Side-chain changes in a nanobody against peptidoglycan-associated lipoprotein

The target was peptidoglycan-associated lipoprotein from Halobacteriovoraceae: MDASDVDLELNADSDSGKTGPLQTVNFAYNSASLSSATKDKLRAAATFLKAASSVEVQVEGHCDERGGVQYNLALGERRAKAVRNYLVALGVSGSRISTISFGKERPVAFGHDESAWSQNRRGNFVITAK

The starting nanobody, numbered sequentially like the target, was: QVQLVESGGGLVQPGGSLRLSCAASRSTLRPYSDGWYRQAPGKERESVASHKPGRDPIYADSVKGRFTISRDNAKNTVYLQMNSLKPEDTAVYYCTTAYVKGDGASWGQGTQVTVSS

All structures here, and every gain, loss or neutral effect, were computed rather than measured.

Step 1, S50T+V100N in the nanobody, was computed to be unfavorable, so the starting design remained the baseline. S50 in CDR2 had grazed target R106, and V100 in CDR3 had rested against target T128. The variant could not be placed reliably on the target. Swapping a nonpolar valine for an amide may have hurt, but neither change was tested alone.

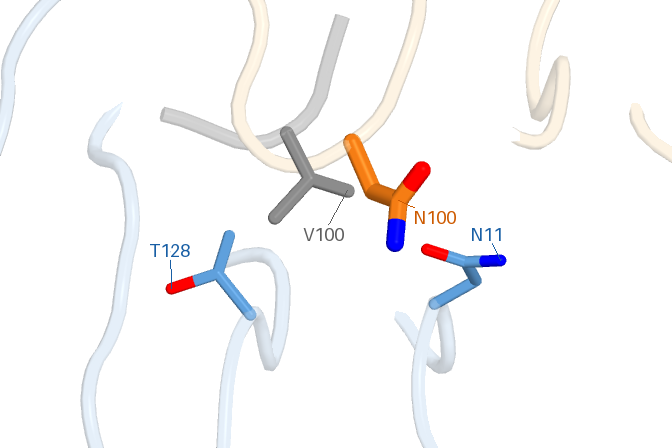
V100N near target N11 and T128, with the old side chain gray, the new one orange and target residues blue. In every panel, a dashed line is a polar contact in that particular model; the description keeps to bonds found in a majority of the models.

Step 2, S33W+G35W, was also computed to be unfavorable. Both CDR1 residues had sat by target R106, with S33 hydrogen bonding to it. No dependable binding geometry emerged, and two bulky indoles plausibly crowded a space that had accommodated small residues.

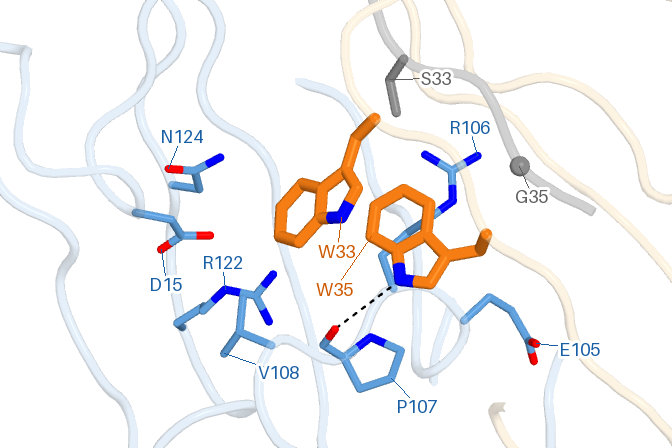
S33W+G35W with target residues including E105, R106 and P107.

In step 3, K52R was computed to be favorable and became the baseline. The CDR2 lysine had formed salt bridges with target D13 and E60. Arginine kept only the latter, and nanobody Y32 lost its packing against target N11. A guanidinium group can pair well with a carboxylate, but the contacts alone did not explain the gain.

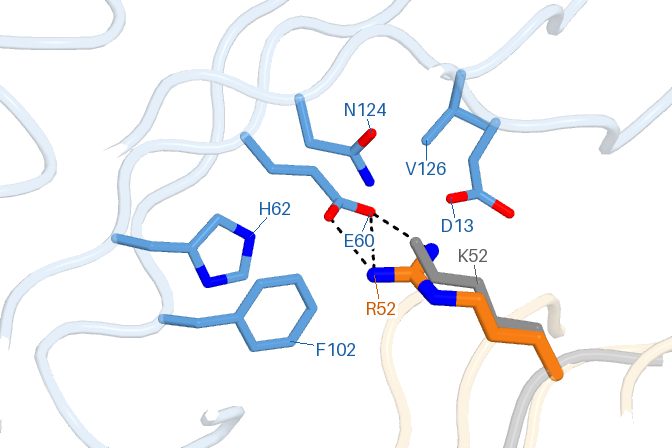
K52R with target D13, E60 and H62.

Step 4 introduced G54L, which was computed to be favorable and was kept. Glycine at this CDR2 position had made no lasting contact, whereas leucine lay against target A12, probably adding a little nonpolar burial. In the framework, Y37 gained a hydrogen bond to the backbone of target R106, and S47 traded its contacts with target E105 for packing against target F110.

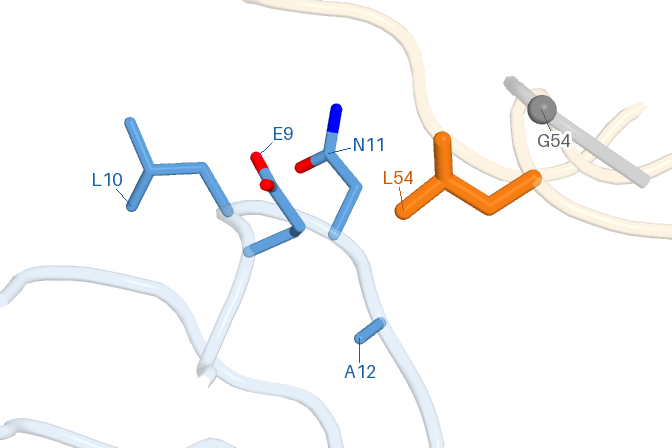
G54L beside target E9, L10, N11 and A12.

R52Y, in step 5, was computed to be favorable and joined the baseline. Tyrosine replaced the salt bridge to target E60 with a hydrogen bond and packed against both target D13 and E60. Nearby, nanobody R55 gained a salt bridge to target D15, despite approaching the positive target R122, while nanobody Y37 lost its new bond. This acidic patch apparently suited a ring bearing a hydroxyl better than a positive charge at position 52.

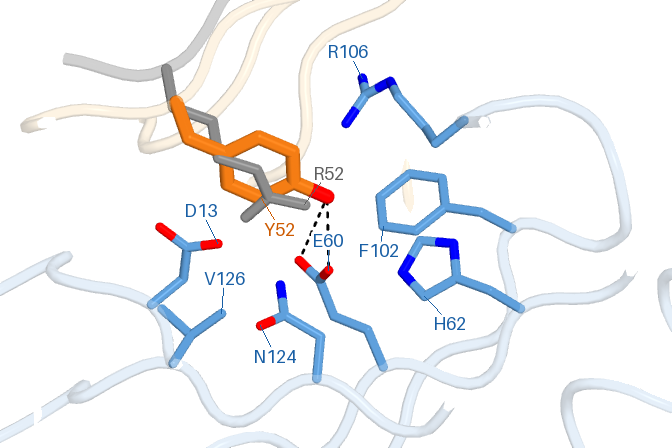
R52Y with target D13, E60 and R106.

Step 6 combined Y52R+D103E, and the pair was computed to be unfavorable. Arginine recovered its salt bridge to target E60, but nanobody R55 lost its own to target D15. Neither acid at CDR3 position 103 held a steady contact. Given step 5, removing the tyrosine was the likelier cause.

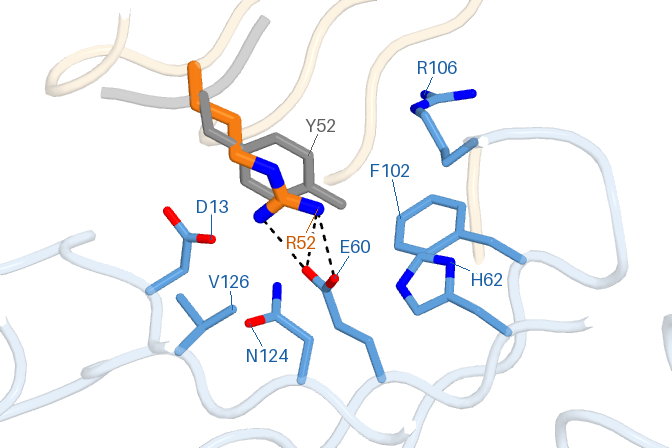
Y52R with target D13, E60 and R106.

For step 7, G102V+G104F+A105L was computed to be favorable, and all three CDR3 changes were carried forward. L105 packed against target I100 and F102, which alanine had only skimmed. V102 came into light contact with target Q58 and I100, while F104, like the glycine before it, only brushed target I100. Nanobody S50 also settled against target R106. Covering the hydrophobic patch was a plausible benefit, though this step could not divide the credit.

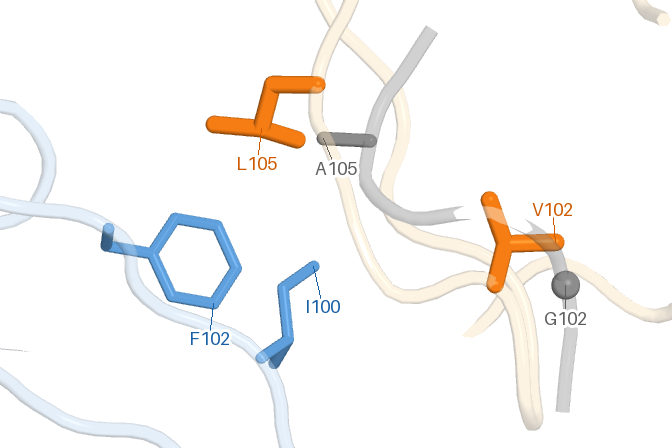
A105L and G102V beside target I100 and F102.

Step 8, Y52M+I58L, was computed to be unfavorable. Methionine still touched target D13 but lacked tyrosine's hydrogen bond to target E60 and its packing against target E60 and R106. The bridge from nanobody R55 to target D15 disappeared too. Leucine at CDR2 position 58 preserved isoleucine's contacts with target V108 and F110, so suspicion fell mainly on position 52.

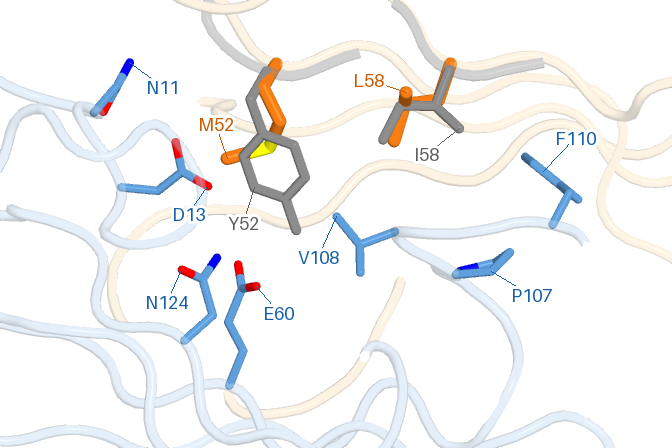
Y52M+I58L with target D13, E60, V108 and F110.

In step 9, F104M was computed to be neutral, and the baseline kept phenylalanine. Both side chains only grazed target I100, suggesting that an aromatic ring was not essential there.

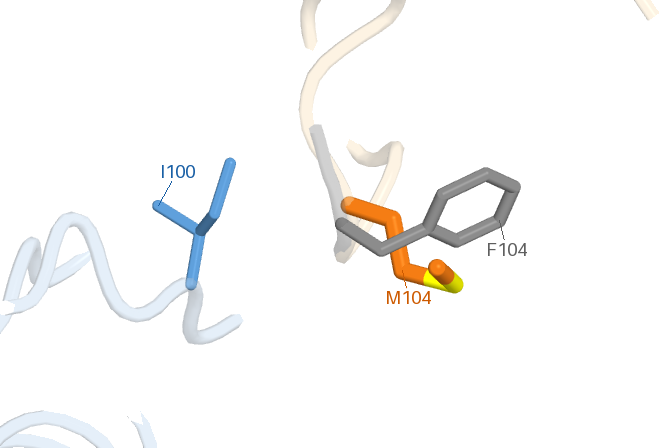
F104M beside target I100.

Step 10 made S33A+P53K+I58R, a set computed to be strongly unfavorable. Alanine could not make serine's hydrogen bond to target R106. Lysine at CDR2 position 53 packed against target N11, as proline had. R58 stayed against target V108 and bonded to its backbone, but lost target F110. Nanobody R30 and R55 also lost their polar links to target N11 and D15, respectively. The missing hydroxyl, a looser loop and a charge on a hydrophobic surface could each have contributed.

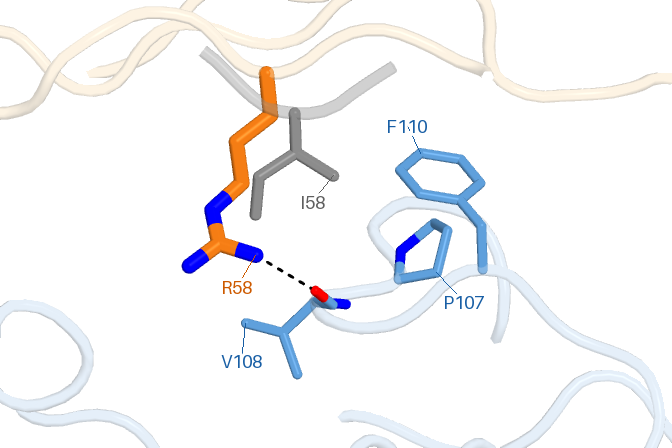
I58R with target P107, V108 and F110.

P31S, in step 11, was computed to be neutral and was not adopted. Serine made a hydrogen bond through its backbone to target N11, which the CDR1 proline had hardly reached, but that brought no clear advantage.

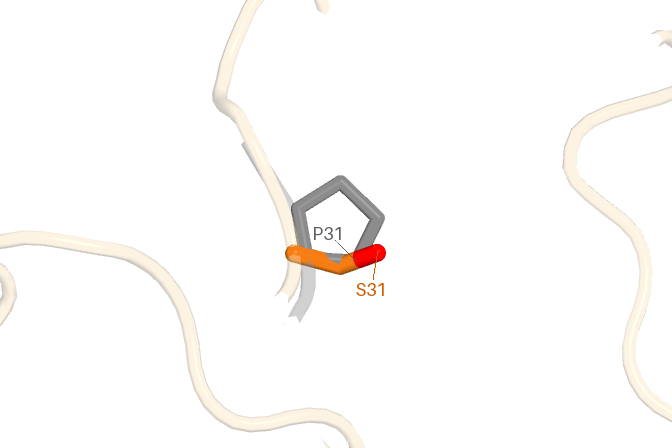
P31S, with no target residue near enough to be drawn.

Step 12, Y32K+R55H+Y99H, was computed to be unfavorable by a wide margin. In CDR1, Y32 had packed against target N11, E60 and V126 and hydrogen bonded to target Q58 and E60. R55 had formed salt bridges with target D13 and D15, which a mostly neutral histidine would struggle to replace. Y99 in CDR3 had merely brushed target Q58. With no reliable model of the new complex, the cause remained uncertain.

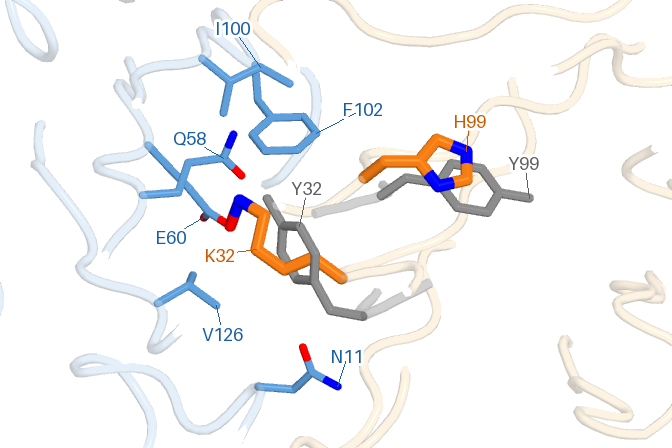
Y32K and Y99H with target N11, Q58, E60 and V126.

Step 13 tried Y32S, and it was computed to be unfavorable. Serine retained none of tyrosine's contacts, probably being too small to reach that surface. Nanobody S50 also lost its packing against target R106, and the backbone of nanobody K101 lost a hydrogen bond to target Q58.

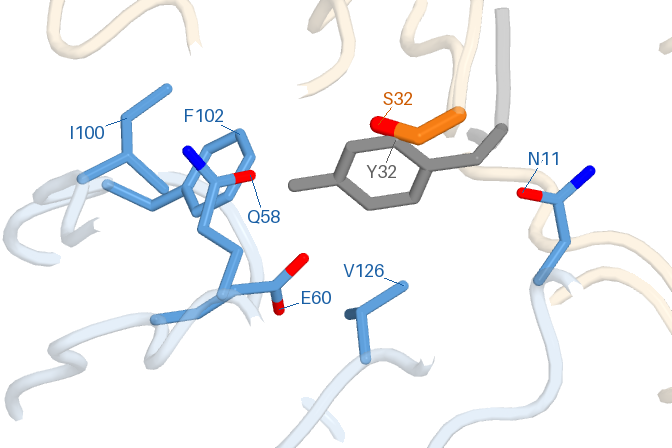
Y32S with target Q58, E60 and V126.

In step 14, Y32I+D103E was computed to be favorable, giving a new baseline. Isoleucine gave up tyrosine's hydrogen bonds but, unlike serine, still packed against target V126, so nonpolar bulk may have mattered more there. Aspartate at 103 had only skimmed target T99 and I100, whereas the longer glutamate lay against target S98 and T99 and bonded to the latter's backbone. It had made no such contacts in step 6, before its CDR3 neighbors changed. Neither change was isolated, so the gain belonged to the pair.

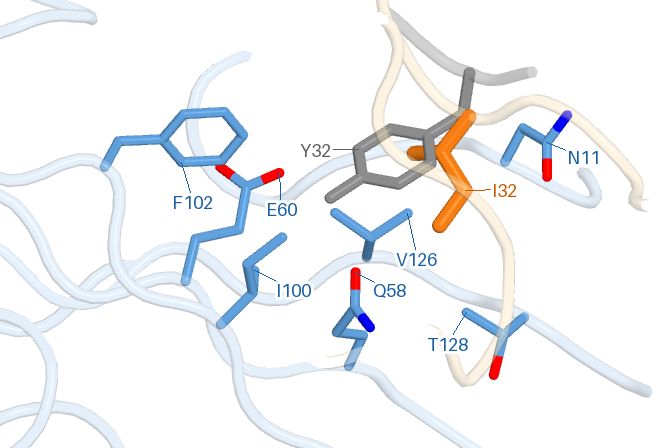
Y32I with target Q58, E60, V126 and T128.

Step 15, F104G, was computed to be unfavorable, and phenylalanine stayed. Both residues only brushed target I100, so the contacts offered no explanation. Since methionine had been tolerated, a sizable side chain may have helped hold the loop's shape where glycine left it too flexible.

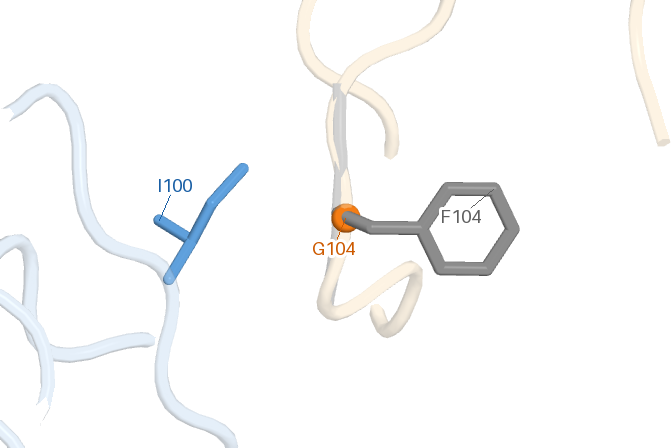
F104G beside target I100.

The best design carried Y32I+K52Y+G54L+G102V+D103E+G104F+A105L and was computed to be far more favorable than the start, with a confidently predicted interface: QVQLVESGGGLVQPGGSLRLSCAASRSTLRPISDGWYRQAPGKERESVASHYPLRDPIYADSVKGRFTISRDNAKNTVYLQMNSLKPEDTAVYYCTTAYVKVEFLSWGQGTQVTVSS

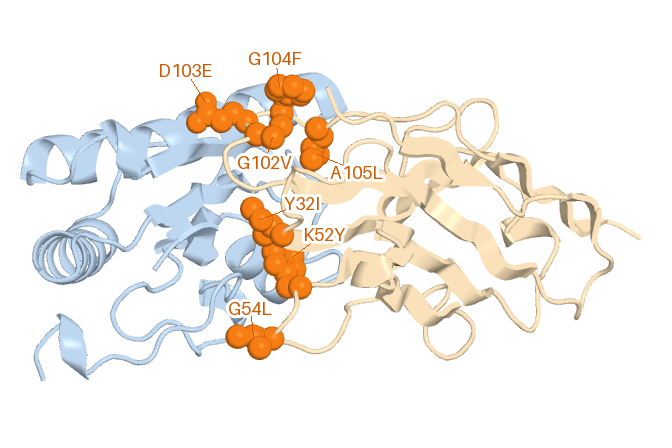
The whole final complex, with the target pale blue, the nanobody pale orange and side chains that differ from the start as orange spheres.

Overall, the predictions favored tyrosine at nanobody position 52 against target D13 and E60, alongside R55 pairing with target D13 and D15. The favored designs met nonpolar patches with aliphatic side chains: I32 on target V126, L54 on target A12, I58 on target V108 and F110, and L105 on target I100 and F102. The best also had S33 bonding to target R106, E103 reaching target T99 and a large residue at 104, while nanobody E44, R45 and K101 paired with target K104, E105 and E56, respectively. The predictions argued against serine at 32, a positive charge at 52 and glycine at 104. Less certainly, because they came only in combinations, tryptophans at 33 and 35, histidine at 55, arginine at 58 and asparagine at 100 also looked best avoided.